Interviewer: The target is UPF0235 protein MSMEG_3845 from Mycolicibacterium smegmatis.

Target sequence: MSETVVVRVKPGSRKGPLVETADDGTLTIYVQERAVDGKANAAVTKLLAAHLGVPPSRVELASGATARLKRFRIS

Starting nanobody, numbered sequentially: QVQLQESGGGLVQAGGSLRLSCVASGRTLSAFYMVWFRQAPGKERKFVAAILFRATDYAESVKGRFTISRDNAKNTVHLQMNSLKPEDTAVYYCHSQDGDTLERYWGKGTQVTVSS

Predicted structure:
């Protein structure tokens, strides 16, 4: 069974690496990697996988490659 | 379409315990991101606890006292509330957002009242 989750991403943040639940319930992920380098999405994927306790291969960016709100599929 | 129904609220003395349940229908929620919120009179609705897959998170004010868990066989999420305080008095809502459609679903809420 797979599930898609909405994640707010904060790239280029000194707070990262960090996964937290915002006051509005949105899963929010901070990474130090900058969006312009093209590495932020991979860093977010790895950090989310670690947070969920699953291998990174089970976590896929489904949409929002260039958006602050991204959808990730967890298989 | 998804429907969420909370139960388990009531009146309890400070220091007591309650167990809330949120039953989902219209969709299987085995890995679904589920969030408990609460709204005290005159206050904004605030995050309490969340579960996604095996990961859980809690508002600082409830850490160590509340435990969120999931029973996939019954399509149900629970909130075990221990060491209750009068400030925990609120209507408790379960919430989910479908990650594919972005639709948000809210239960009708269940009242928790903690008396001293």
């Amino acid at each position: 069974m797979s599930e898609t989750v909405v994640v707010r991403v904060k790239p280029g943040s000194r707070k990262g690496p960090l996964v937290e639940t915002a006051d509005d319930g949105t899963l929010t992920i901070y990474v130090q990697e900058r969006a312009v380098d093209g590495k932020a999405n991979a860093a977010v994927t790895k950090l989310l996988a670690a947070h969920l306790g699953v291998p990174p291969s089970r976590v896929e960016l489904a949409s929002g490659a260039t958006a602050r709100l991204k959808r990730f599929r967890i298989s | 379409q998804v429907q969420l129904q909370e139960s388990g609220g009531g009146l309890v003395q400070a220091g007591g315990s309650l167990r809330l349940s949120c039953v989902a229908s219209g969709r299987t929620l085995s890995a679904f991101y589920m969030v408990w919120f609460r709204q005290a009179p005159g206050k904004e609705r605030k995050f309490v606890a969340a579960i996604l897959f095996r990961a859980t998170d809690y508002a600082e004010s409830v850490k160590g006292r509340f435990t969120i868990s999931r029973d996939n066989a019954k399509n149900t999420v629970h909130l075990q509330m221990n060491s209750l305080k009068p400030e925990d008095t609120a209507v408790y809502y379960c919430h989910s957002q479908d990650g594919d459609t972005l639709e948000r679903y809210w239960g009708k809420g269940t009242q928790v009242t903690v008396s001293s």

Designer: Every structure and binding outcome here is a computed prediction, not a measurement.

Interviewer: The first round combines R27->L, L52->H and G99->K. Binder R27 salt-bridges target E3, binder L52 packs against target V5 and L52, and G99's backbone hydrogen-bonds target R71. Is this affinity-enhancing, affinity-reducing or neutral?

Designer: Strongly affinity-reducing, by prediction. The salt bridge disappears, H52 shifts to target L27, and K99 meets target T4. Losing both charge pairing and hydrophobic packing probably hurts, though no mutation is isolated.

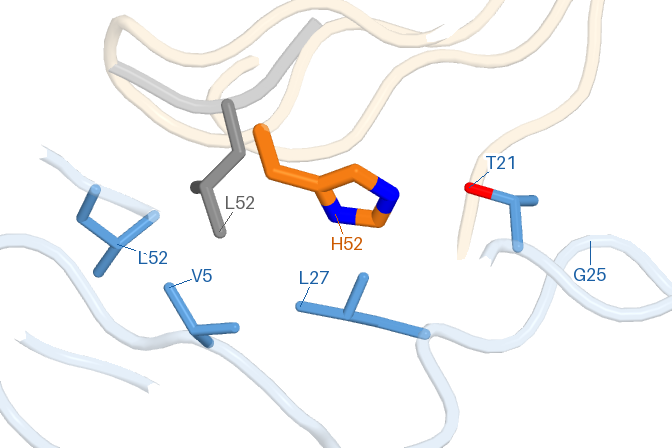
L52->H near target V5, L27 and L52, with the old side chain gray, the new orange and target residues blue. Dashes in these pictures mark polar contacts in a single prediction; only those that persist from model to model count as bonds in the text.

Interviewer: Next come F32->Y, R54->S and G99->H. F32 and R54 only graze target E3 and L52, respectively. True or false: this binds less tightly than the running best?

Designer: True, predicted binding is far weaker. H99 presses against target T4, V5 and V6, while binder R27 loses its salt bridge and framework F47 its backbone bond to target D23. Bulk at 99 may displace the binder.

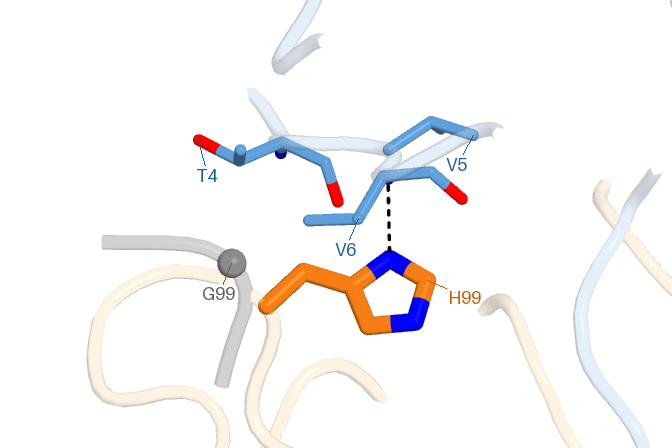
G99->H beside target T4, V5 and V6.

Interviewer: Take A55->G and T56->I in CDR2. A55 rests against target H51 and L52; T56 has no lasting contact. Is the effect positive, negative or null?

Designer: Null, as modelled. Binder G55 and R54 gain backbone hydrogen bonds to target H51 and L52, perhaps just offsetting the lost methyl packing. The starting design stays.

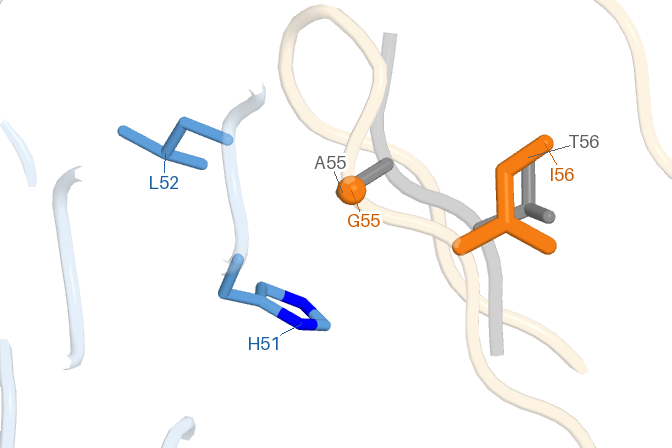
A55->G and T56->I near target H51 and L52.

Interviewer: Now Y33->W and A55->H. Y33, in CDR1, contacts target V5 and L27 and hydrogen-bonds target G25's backbone. Does this at least match the running best?

Designer: No, it is predicted to fall far short. W33 packs broadly but loses that hydrogen bond, and H55 bonds to target H51. Binder R27 and F47 lose their polar contacts, suggesting the larger rings disturb the fit.

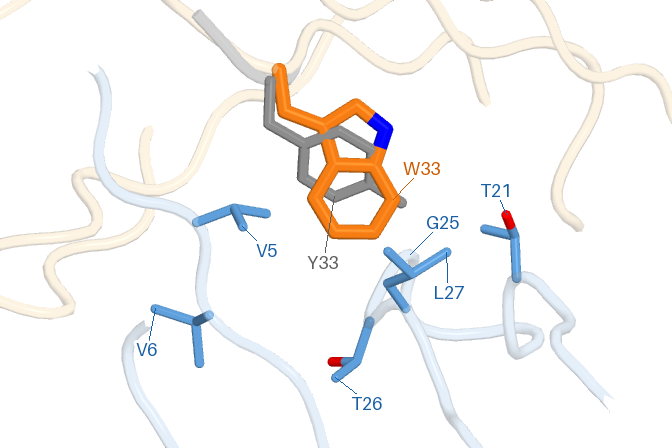
Y33->W among target V5, G25, T26 and L27.

Interviewer: Consider F32->A, Y33->R and D100->A. D100, in CDR3, hydrogen-bonds target T4 and salt-bridges target R71. Is binding preserved, improved or reduced?

Designer: Improved, in the prediction, making this the running best. R33 keeps the target G25 and L27 contacts and adds a hydrogen bond to target T21, while A100 holds target R71 through its backbone. Arginine's reach may help, but the three mutations share the credit.

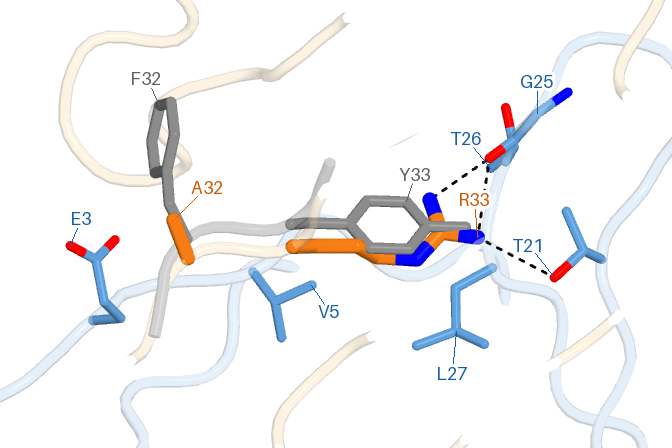
Y33->R and F32->A near target E3, T21, G25 and L27.

Interviewer: Then A55->G, D57->T and Q97->R. D57 hydrogen-bonds target T21's side chain and backbone; Q97 brushes target V6. Should I expect a boost?

Designer: No, expect no change. T57 keeps one bond to target T21 and packs against target V19 and E20, and both CDR2 backbone bonds reappear. R97 hardly engages. Gains and losses may cancel.

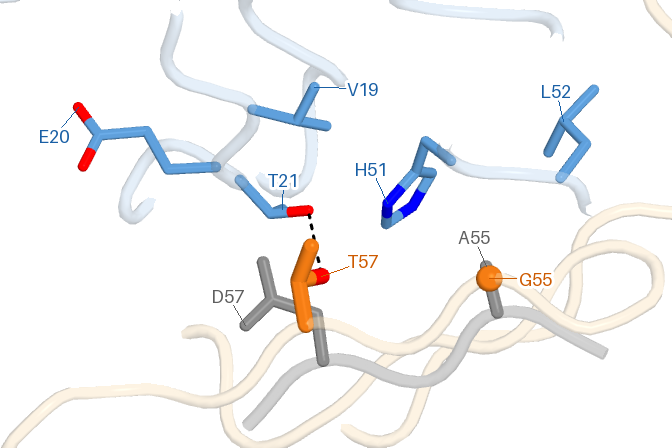
D57->T and A55->G near target V19, E20, T21 and H51.

Interviewer: How would you classify A55->G with L102->D? L102, in CDR3, lies against target R71.

Designer: Predicted neutral. D102 salt-bridges target R71, but binder A100 loses its backbone bond there, so one contact may simply replace another.

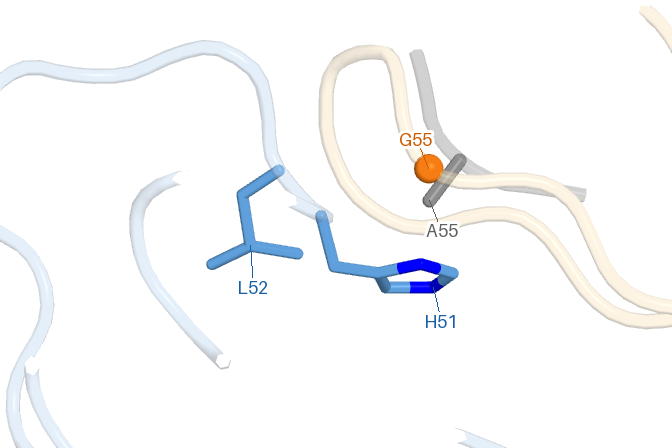
A55->G beside target H51 and L52.

Interviewer: Try R54->F, G99->L and A100->N. Both G99 and A100 bond to target R71 through their backbones, and G99 also pairs with target T4's backbone. True or false: binding weakens?

Designer: True, the predicted decline is large. No reliable binding arrangement emerges, so contacts cannot explain it, though crowding at 99 is plausible.

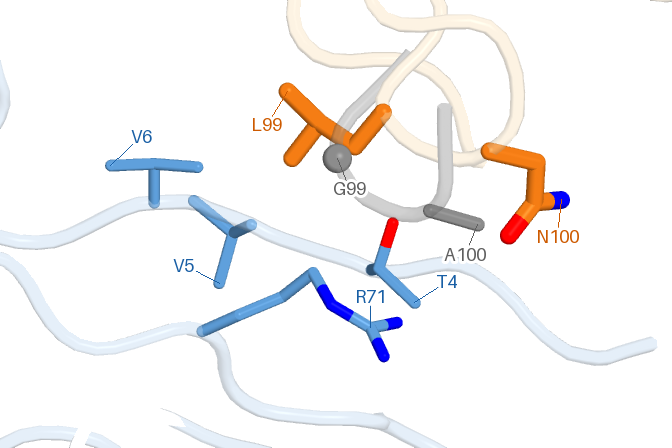
G99->L and A100->N with target T4, V5, V6 and R71.

Interviewer: What is the effect of A50->V with L52->R? A50 skims target T21, and binder L52 sits against target V5 and L52.

Designer: Strongly negative, by prediction, again without a trustworthy pose. Putting a charge against that hydrophobic patch could be costly, but valine may contribute.

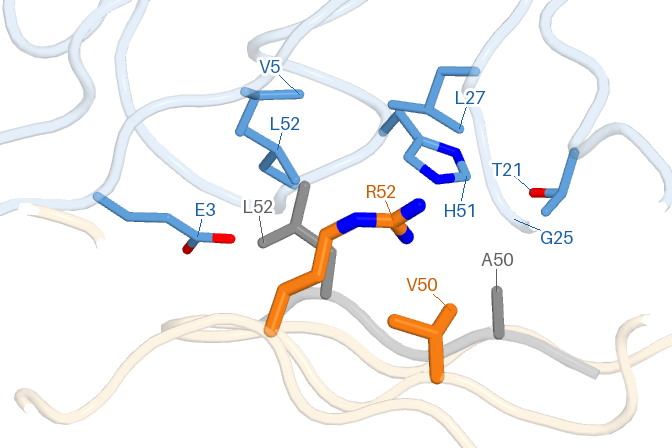
L52->R and A50->V with target V5, T21 and L52.

Interviewer: Next are A31->G, R33->Y and L102->E. A31 touches target E3, and R33 bonds to target T21 and G25. Does this clear the bar of the running best?

Designer: Yes, it is predicted to match it, without replacing it. Y33 regains target V5 but lacks the T21 bond, while E102 salt-bridges target R71. These may balance, so arginine at 33 seems replaceable.

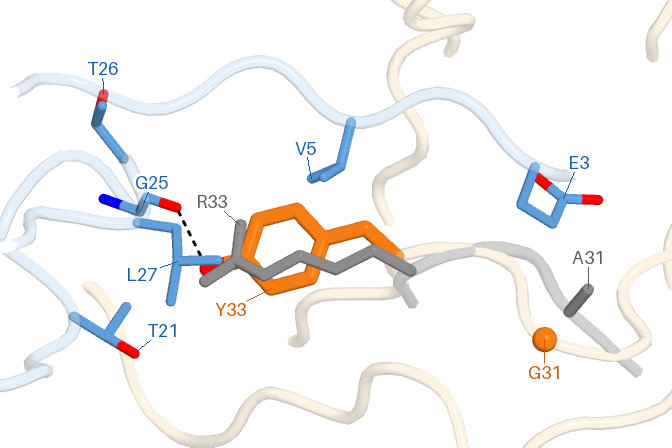
R33->Y and A31->G near target E3, V5, G25 and L27.

Interviewer: How does binding fare after R54->E, D57->G and L102->S, which change the residues facing target L52, T21 and R71, respectively?

Designer: It is reduced, as modelled. G57 lets go of target T21. S102 hydrogen-bonds target R71, but binder G99 and A100 each lose a backbone bond. These losses probably outweigh the gain.

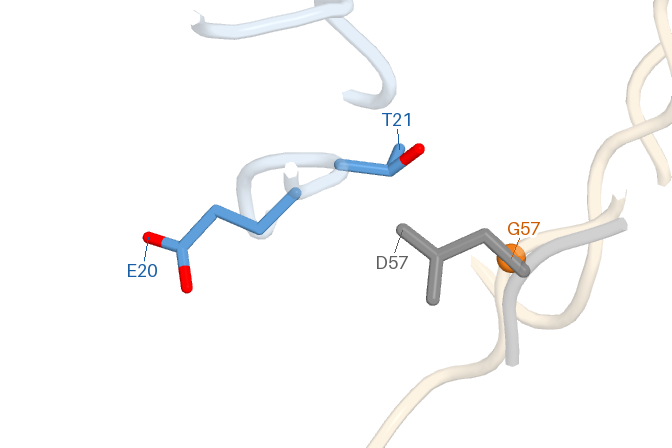
D57->G near target E20 and T21.

Interviewer: Should I expect a boost from R27->K, G99->A and A100->L, at the target E3 salt bridge and the backbone bonds to target T4 and R71?

Designer: No, expect a steep decline. K27 fails to hold target E3, and A99 packs on target T4 and V5 but lacks glycine's backbone pairing. Even a methyl group may be too much there, although other mutations accompany it.

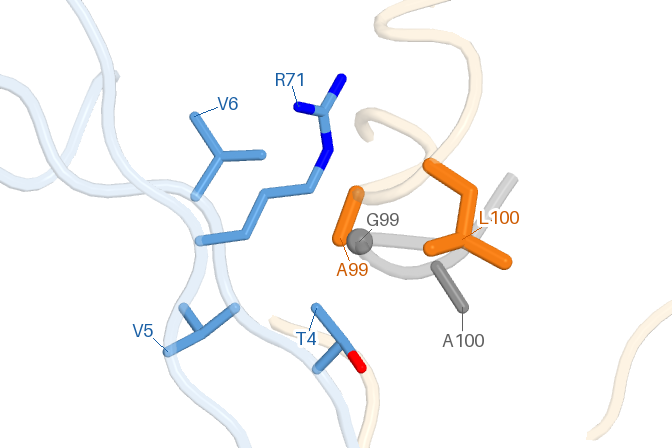
G99->A and A100->L beside target T4, V5 and R71.

Interviewer: Classify R33->K with G99->Y. R33 bridges target T21 and G25, and G99 lies along target T4.

Designer: Sharply affinity-reducing, by prediction, with no dependable pose to inspect. Crowding at 99 would fit the earlier rounds, and lysine may not reproduce arginine's bonds.

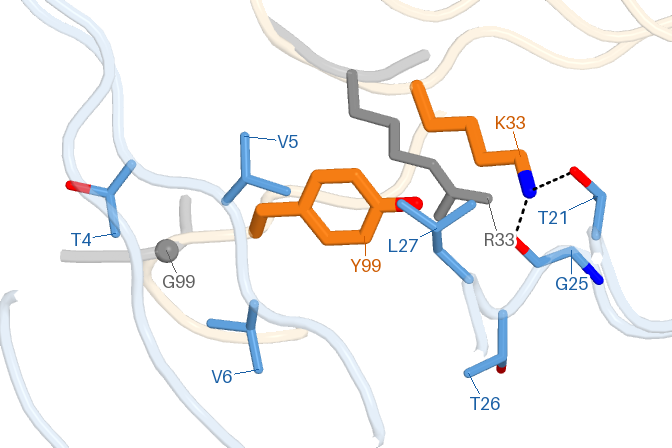
R33->K and G99->Y with target T4, T21 and G25.

Interviewer: Now A31->H and A55->H, replacing alanines that touch target E3 and target H51 and L52, respectively. True or false: this binds less tightly?

Designer: True, predicted binding is weaker. H31 only brushes target M1 and E3. H55 hydrogen-bonds target H51 but leaves target L52. Both variants with H55 decline, hinting that this helix end suits something smaller.

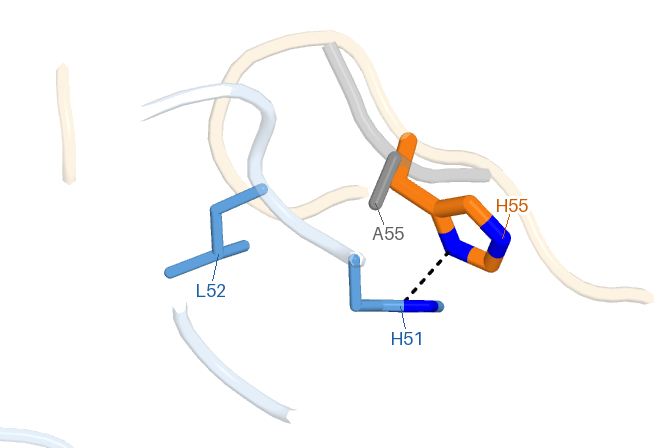
A55->H beside target H51 and L52.

Interviewer: Is R33->S with F53->Y positive, negative or null? Besides R33's contacts with target T21, G25 and L27, this affects F53's packing on target V54 and I74.

Designer: Markedly negative, as computed. Y53 keeps its packing and adds target L52, whereas S33 reaches nothing consistently. Serine being too short is the likelier cause.

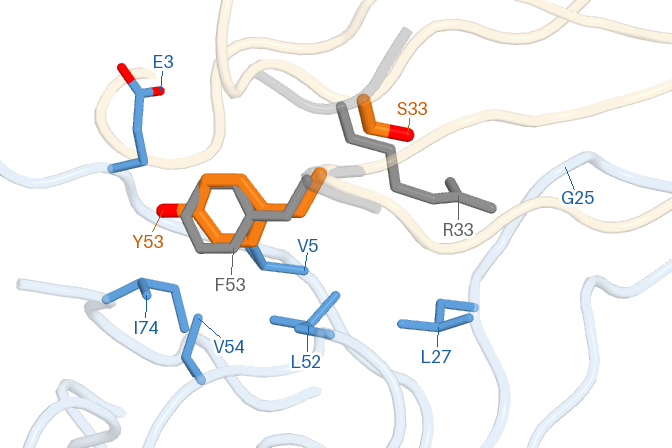
F53->Y and R33->S near target G25, L27, V54 and I74.

Interviewer: Combine A55->G, D57->T and L102->D, where the old residues contact target H51 and L52, T21, and R71, respectively. Does that reach the running best?

Designer: Yes, it is predicted to surpass it and takes over. Binder G55 and R54 bond to the target backbone, T57 contacts target V19, E20 and T21, and D102 salt-bridges target R71. Each mutation appeared in a neutral round, so small benefits may be adding up.

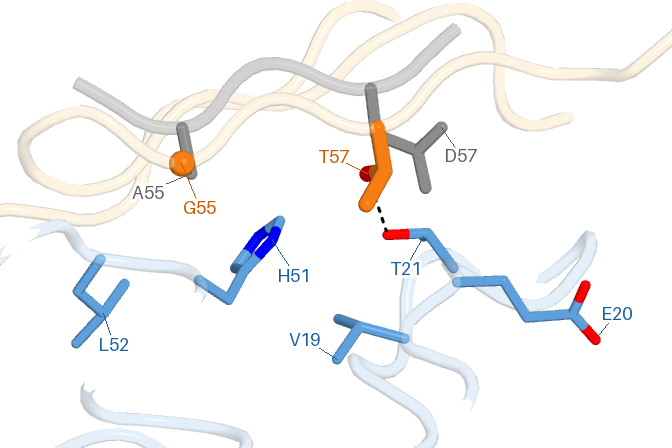
D57->T and A55->G near target V19, E20, T21 and H51.

Interviewer: With L29->V and A31->F in CDR1, is binding preserved, improved or reduced? L29 has no stable target contact, and A31 now barely reaches target E3.

Designer: Improved, by prediction, so both are kept. F31 packs against target M1, plausibly a good hydrophobic match. V29 makes no lasting contact, but could influence the loop's shape.

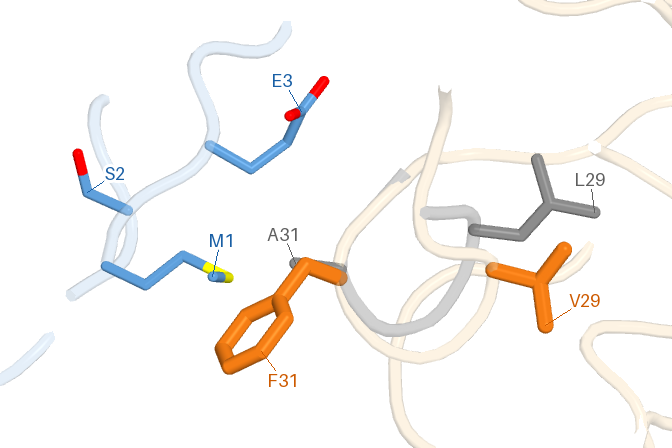
A31->F and L29->V near target M1, S2 and E3.

Interviewer: Which design is best overall?

Designer: This last one, predicted to bind far better than the start, with a confidently modelled interface. It carries L29->V, A31->F, F32->A, Y33->R, A55->G, D57->T, D100->A and L102->D.

Final sequence: QVQLQESGGGLVQAGGSLRLSCVASGRTVSFARMVWFRQAPGKERKFVAAILFRGTTYAESVKGRFTISRDNAKNTVHLQMNSLKPEDTAVYYCHSQDGATDERYWGKGTQVTVSS

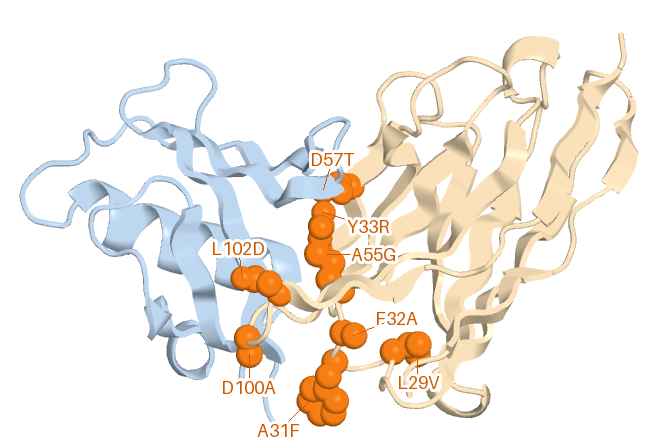
The final complex, with the target pale blue, the binder pale orange and changed side chains as orange spheres.

Interviewer: What does this target want from a binder?

Designer: The predictions favor binder R27 pairing with target E3, an acidic residue at 102 facing target R71, and arginine or tyrosine at 33 reaching target G25's backbone. Hydrophobic packing comes from binder F31 on target M1, binder L52 and F53 on the patch of target V5, L52, V54 and I74, and framework F37 and F47 around target D23 to G25. Binder T57 holds target T21, while glycines at 55 and 99 seem to let the backbones meet.

The predictions argue against any side chain at 99, histidine at 55, polar replacements at 52, and stripping the side chain from 33 or 57. Because mutations always came in groups, each preference remains an inference.